# A nanobody against the BolA-like protein of Rhynchospora

Target, the Rhynchospora BolA-like protein: MGVTKEEVETTLTSALKPTHLEVIDTSGGCGASFEVEIVSEQFEGKRLLERHRLVNTALAEQMKQIHALSIKKALTPAQWKPEDKPQE

Starting nanobody, numbered sequentially along its chain: QVQLVETGGGLVQTGGSLRLSCKASGRTDSLWAMGWFRQAPGKERDFVAKIDLILDTTTYADSVKGRFTISRDNASNMVYLLMNNLKPEDTAVYYCAATETWFRGGEKESDYKYWGQGTQVTVSS

All structures and binding changes came from a model's prediction of each variant's interface, not from measurement.

## S to I at position 30, R to M at position 104

With I30 in CDR1 and M104 in CDR3, the nanobody came out behind the starting design in the prediction. S30 had only grazed the target, whereas R104 had hydrogen-bonded to the target backbone from M63 through I66. No reliable pose emerged, but methionine's side chain cannot donate such bonds.

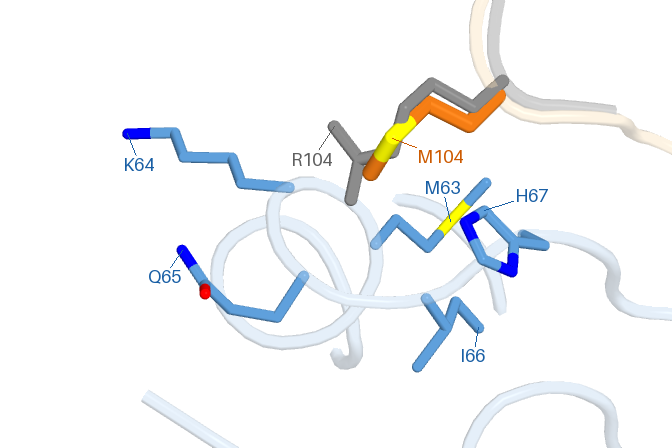
R to M at position 104 near target M63 to H67, with the old side chain gray, the new orange and target residues blue. In every panel, a dashed line is a polar contact in that particular model; some don't hold up in repeat predictions, and the text doesn't count them.

## W to Y at position 32, W to F at position 102

Predicted affinity fell when both tryptophans became smaller aromatics, so the starting design remained the current lead. Binder W32 had rested against target N56, L69 and I71, and binder W102 against target M63 and I66 through L69. Smaller rings may have covered less surface, although their placement was uncertain.

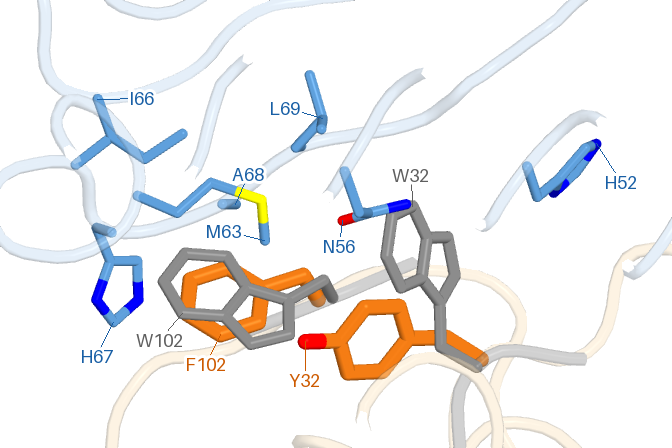
W to Y at position 32 and W to F at position 102, near target N56, M63 and L69.

## L to V at position 53, F to H at position 103

The design carrying V53 and H103 came out ahead in the prediction and became the current lead. In CDR2, L53 had skimmed target L49 and R53, while V53 formed a backbone hydrogen bond to target R53. Binder H103 kept phenylalanine's contact with target A68. Either substitution could have supplied the gain.

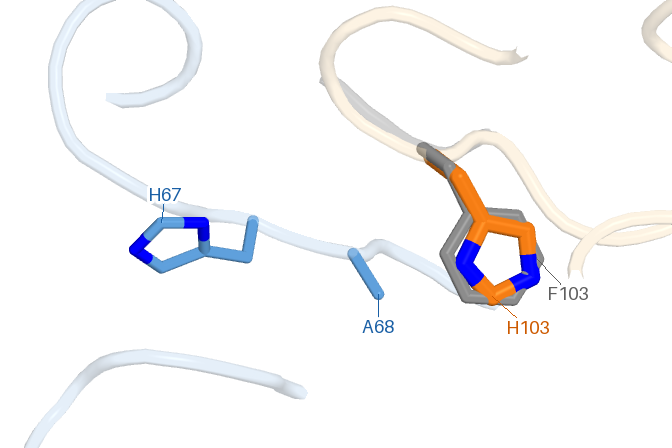
F to H at position 103, beside target H67 and A68.

## L to G at position 55

Glycine at this CDR2 position was predicted to be harmful. Binder L55 had scarcely reached target N56, so lost contact explained little, and the new complex was uncertain. Glycine's backbone freedom may have loosened the loop.

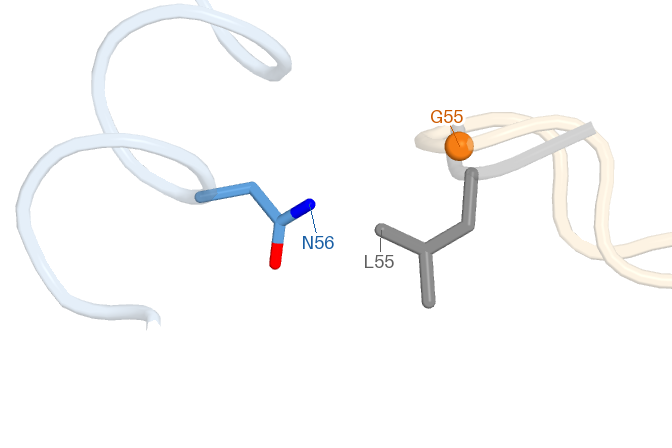
L to G at position 55, beside target N56.

## L to W at position 55, R to W at position 104

Tryptophan at both sites lowered predicted affinity sharply. Binder L55 had been peripheral, but R104 had hydrogen-bonded to the backbone of target I66 and H67. No dependable pose was found; a rigid indole probably could not reproduce arginine's reach and bonding.

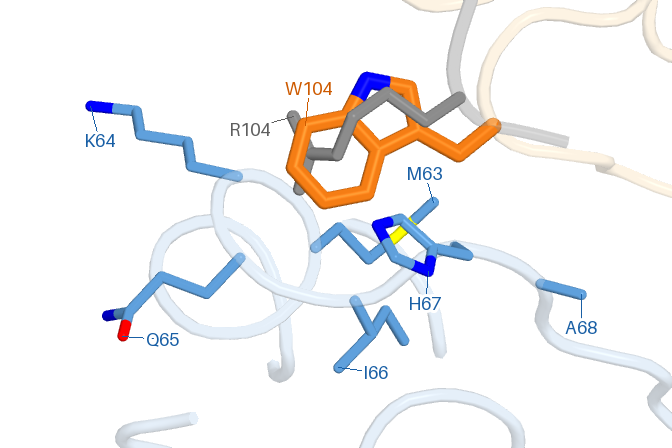
R to W at position 104, near target M63 to A68.

## W to V at position 32, I to V at position 54

Predicted affinity rose with the two valines, and both were carried forward. Binder V32 gave up tryptophan's contacts with target N56, M63, L69 and I71, merely brushing H52. Binder V54 kept the backbone hydrogen bond to target R53, while its packing shifted from target L49 and R53 to H52, R53 and N56. Binder R104 also gained a hydrogen bond to target H67. Less bulk may have let the loops settle more comfortably.

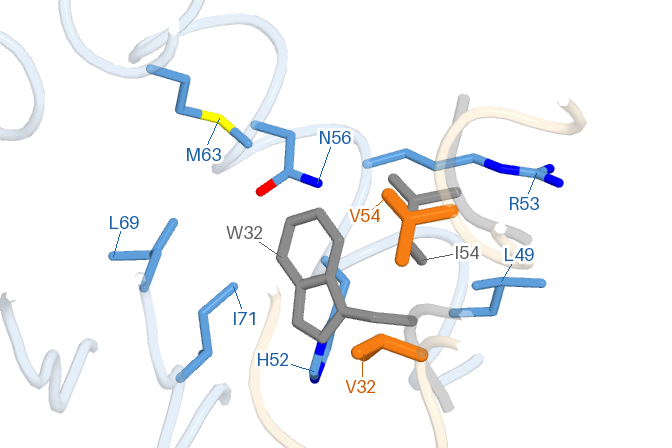
W to V at position 32 and I to V at position 54, near target H52, R53, N56 and L69.

## R to F at position 104

Phenylalanine here left the design far behind the current lead in the prediction. Binder R104 had hydrogen-bonded to target H67 and the backbone of K64, Q65 and I66. Although the variant could not be placed reliably, this lone substitution suggested that the site needed arginine's hydrogen-bond donors.

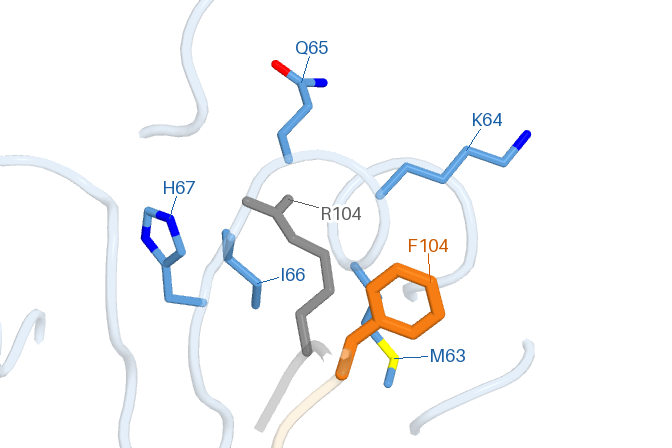
R to F at position 104, overlaid on the earlier design's pose beside target M63 to H67.

## W to I at position 102, H to N at position 103

Introducing I102 and N103 was predicted to be very harmful. Binder I102 retained packing and a backbone hydrogen bond with target L69 but lost M63, I66 and A68. Binder position 103 traded target A68 for H67, to which asparagine hydrogen-bonded, while binder R104 lost bonds to target I66 and H67. New contacts from binder V53 and T101 apparently could not compensate.

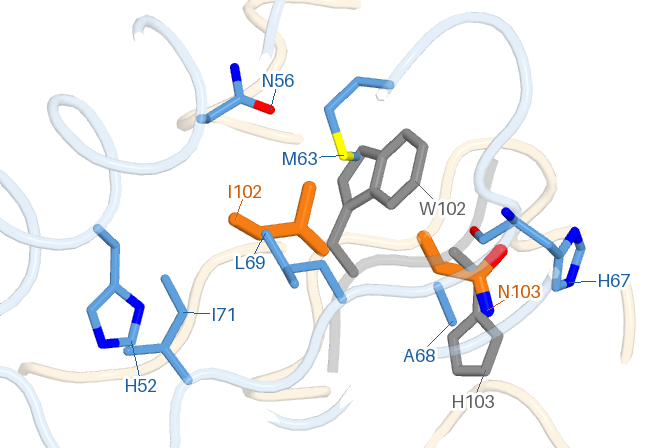
W to I at position 102 and H to N at position 103, near target M63, H67 and L69.

## V to T at position 32, H to A at position 103

With T32 and A103, predicted affinity fell steeply, and the binding geometry was unresolved. Binder V32 had hardly met target H52, while binder H103 had lain against target A68. Added polarity at the first site or lost packing at the second could have been responsible.

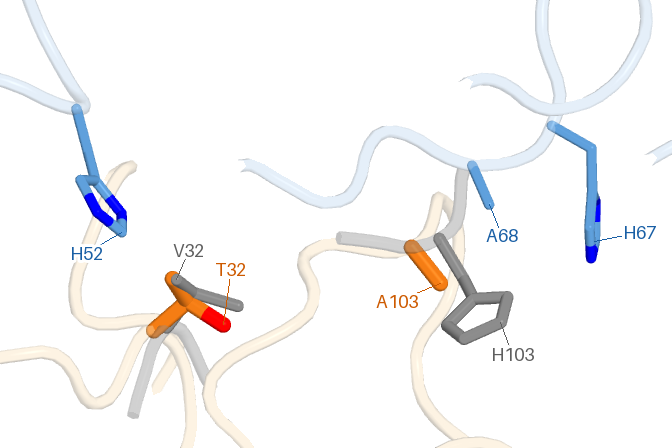
V to T at position 32 and H to A at position 103, near target H52, H67 and A68.

## V to H at position 54, D to V at position 56

The nanobody bearing H54 and V56 came out far behind in the prediction. H54 touched target L49 and H52 but lacked valine's contacts with R53 and N56, including the backbone hydrogen bond. Binder R104 also lost its bond to target K64. Binder position 56 made no lasting contact either way, so a poorly fitting histidine was a plausible but unproven cause.

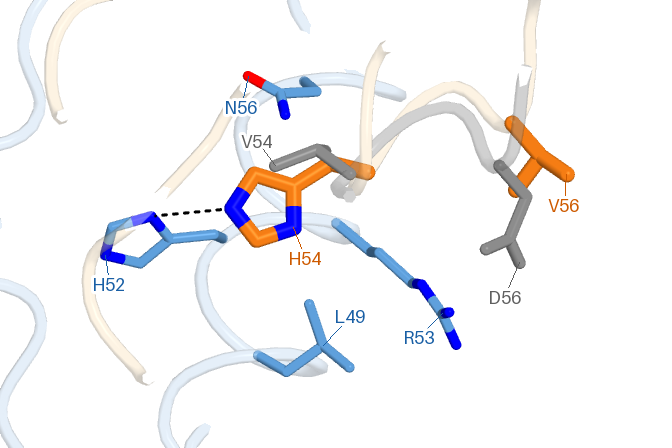
V to H at position 54 and D to V at position 56, near target L49, H52, R53 and N56.

## T to F at position 101, H to V at position 103

A large fall in predicted affinity accompanied F101 and V103. Binder T101 had sat against target S70, and binder H103 against target A68. A bulky ring and a branched side chain may have suited this strand poorly, though no trustworthy pose showed how.

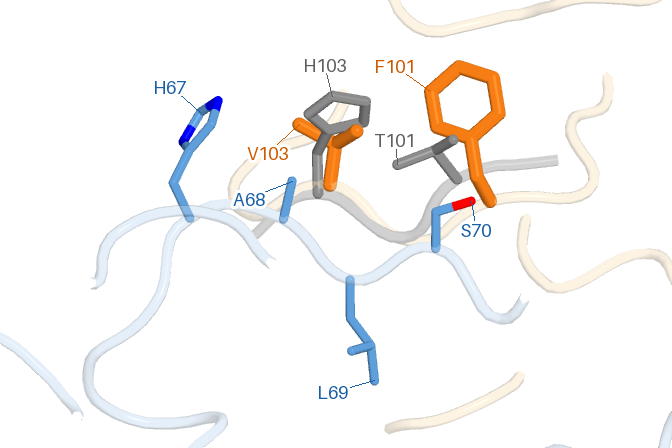
T to F at position 101 and H to V at position 103, along target H67 to S70.

## S to Y at position 30

Tyrosine was predicted to be harmless but offered no clear gain, and was not kept. Where S30 had grazed target L48, Y30 leaned against target L48 and K72. Binder W102 meanwhile lost its packing with target L69, perhaps cancelling any benefit.

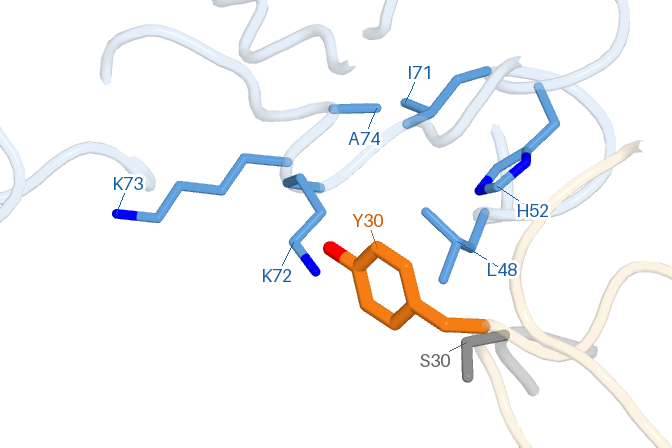
S to Y at position 30, near target L48 and K72.

## V to E at position 54, W to Q at position 102

Together, E54 and Q102 put the design far behind in the prediction. Binder V54 had fitted against the target helix at H52, R53 and N56, and binder W102 had covered target M63, I66, A68 and L69. The new arrangement was uncertain, but polar side chains probably replaced this packing poorly.

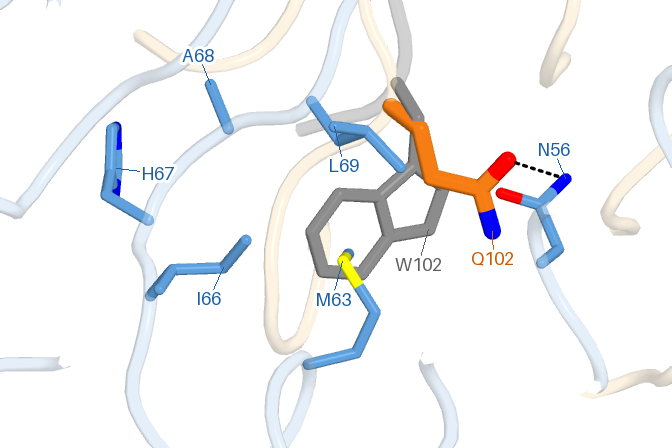
W to Q at position 102, near target M63, I66, A68 and L69.

## D to E at position 29, V to T at position 32

Predicted affinity dropped greatly with E29 and T32 in CDR1. Position 29 exchanged a faint contact with target L48 for one with L49, and position 32 lost its slight touch on target H52. Elsewhere, binder V53, V54 and W102 lost packing against target L49, R53 and I66, respectively. CDR1 may therefore have helped position the other loops.

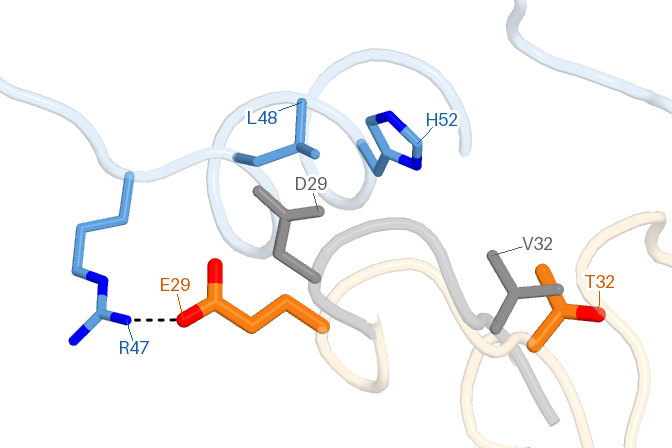
D to E at position 29 and V to T at position 32, near target R47, L48 and H52.

## L to A at position 55

Alanine was predicted to be helpful, and this design became the current lead. Neither L55 nor A55 touched the target consistently, so contacts did not explain the gain. Alanine may have removed unneeded bulk without making the loop as flexible as glycine would.

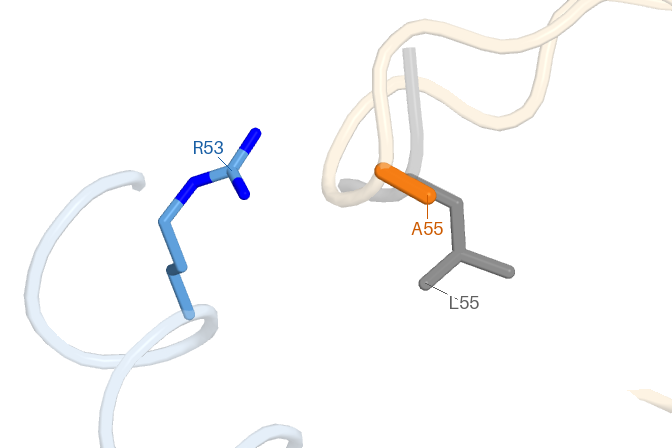
L to A at position 55, near target R53.

## S to K at position 30, T to S at position 101

Combining K30 and S101 left the design far behind the current lead in the prediction. Binder K30 made fuller contact with target L48 than serine had, and binder S101 added a hydrogen bond to the existing contact with target S70. These apparent gains left the result unexplained.

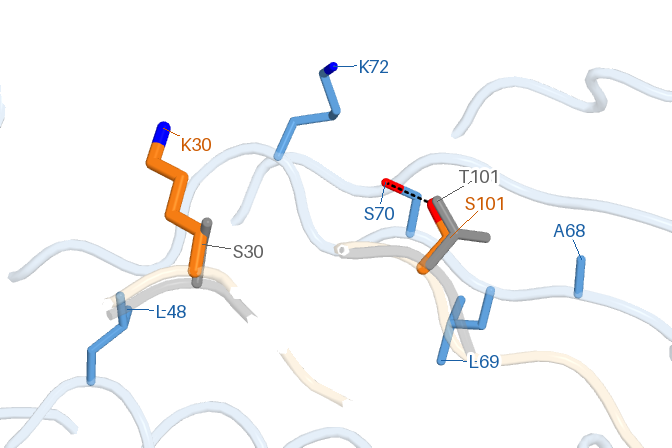
S to K at position 30 and T to S at position 101, near target L48 and S70.

## W to M at position 102, H to T at position 103

The M102 and T103 pair was predicted to be strongly harmful. The binder's two rings had together covered target M63 and I66 through L69. Their replacements yielded no credible pose, possibly because neither offered a broad, flat face.

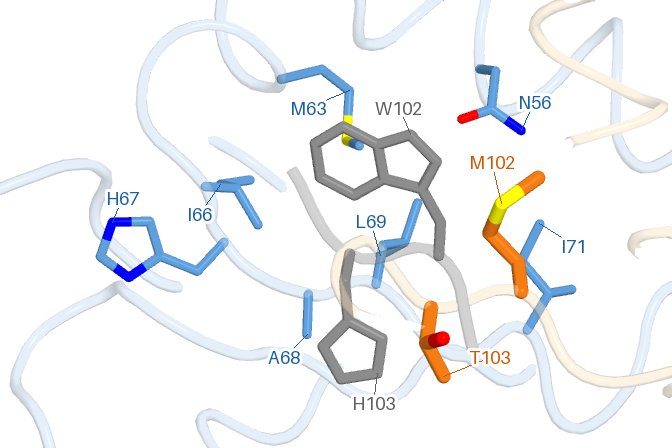
W to M at position 102 and H to T at position 103, near target M63 and I66 to L69.

## S to R at position 30, A to I at position 55

With R30 and I55, predicted affinity fell, and neither was kept. Binder R30 replaced serine's light touch on target L48 with a hydrogen bond to the target backbone at K72. Binder position 55 still made no stable contact, but restoring bulk there may have undone alanine's advantage.

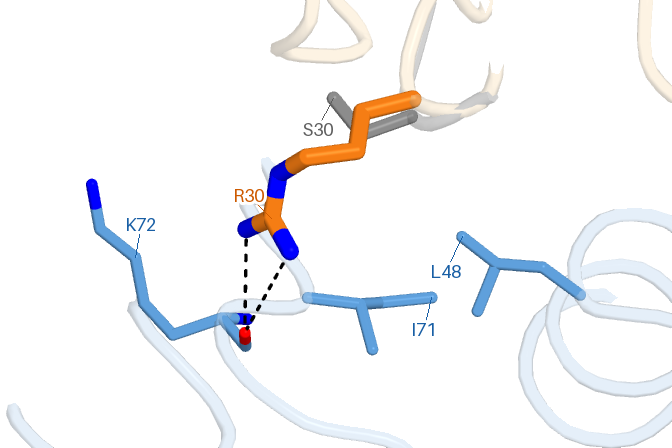
S to R at position 30, near target L48, I71 and K72.

## What the target wanted from a binder

The best design overall came out far ahead of the start in the prediction, with a confidently modelled interface. It carried W to V at position 32, L to V at position 53, I to V at position 54, L to A at position 55 and F to H at position 103.

Its sequence: QVQLVETGGGLVQTGGSLRLSCKASGRTDSLVAMGWFRQAPGKERDFVAKIDVVADTTTYADSVKGRFTISRDNASNMVYLLMNNLKPEDTAVYYCAATETWHRGGEKESDYKYWGQGTQVTVSS

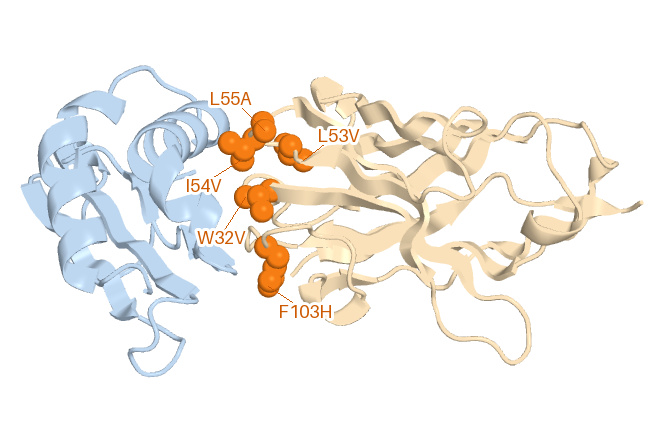
The whole final complex, with the target pale blue, the binder pale orange and side chains that differ from the start as orange spheres.

The predictions favored an interface carried by CDR3, whose backbone paired with that of target H67 and L69. They preferred tryptophan's broad ring at binder position 102, over target M63 and I66 through L69, and arginine at 104, donating hydrogen bonds to the target backbone from K64 to I66. Alongside them, binder T101 met target S70 and binder H103 met target A68. Every design replacing W102 or R104 fell behind, although only R104 was changed alone.

In CDR2, the predictions favored compact nonpolar residues: valines at 53 and 54 against the target helix bearing L49, H52 and R53, and alanine at 55 rather than glycine or a bulky group. In CDR1, they supported valine at 32, while both designs containing threonine there fared much worse. They argued against polar replacements at 54, on evidence from paired substitutions, and gave no reason to enlarge position 30, where extra contacts never came with higher predicted affinity.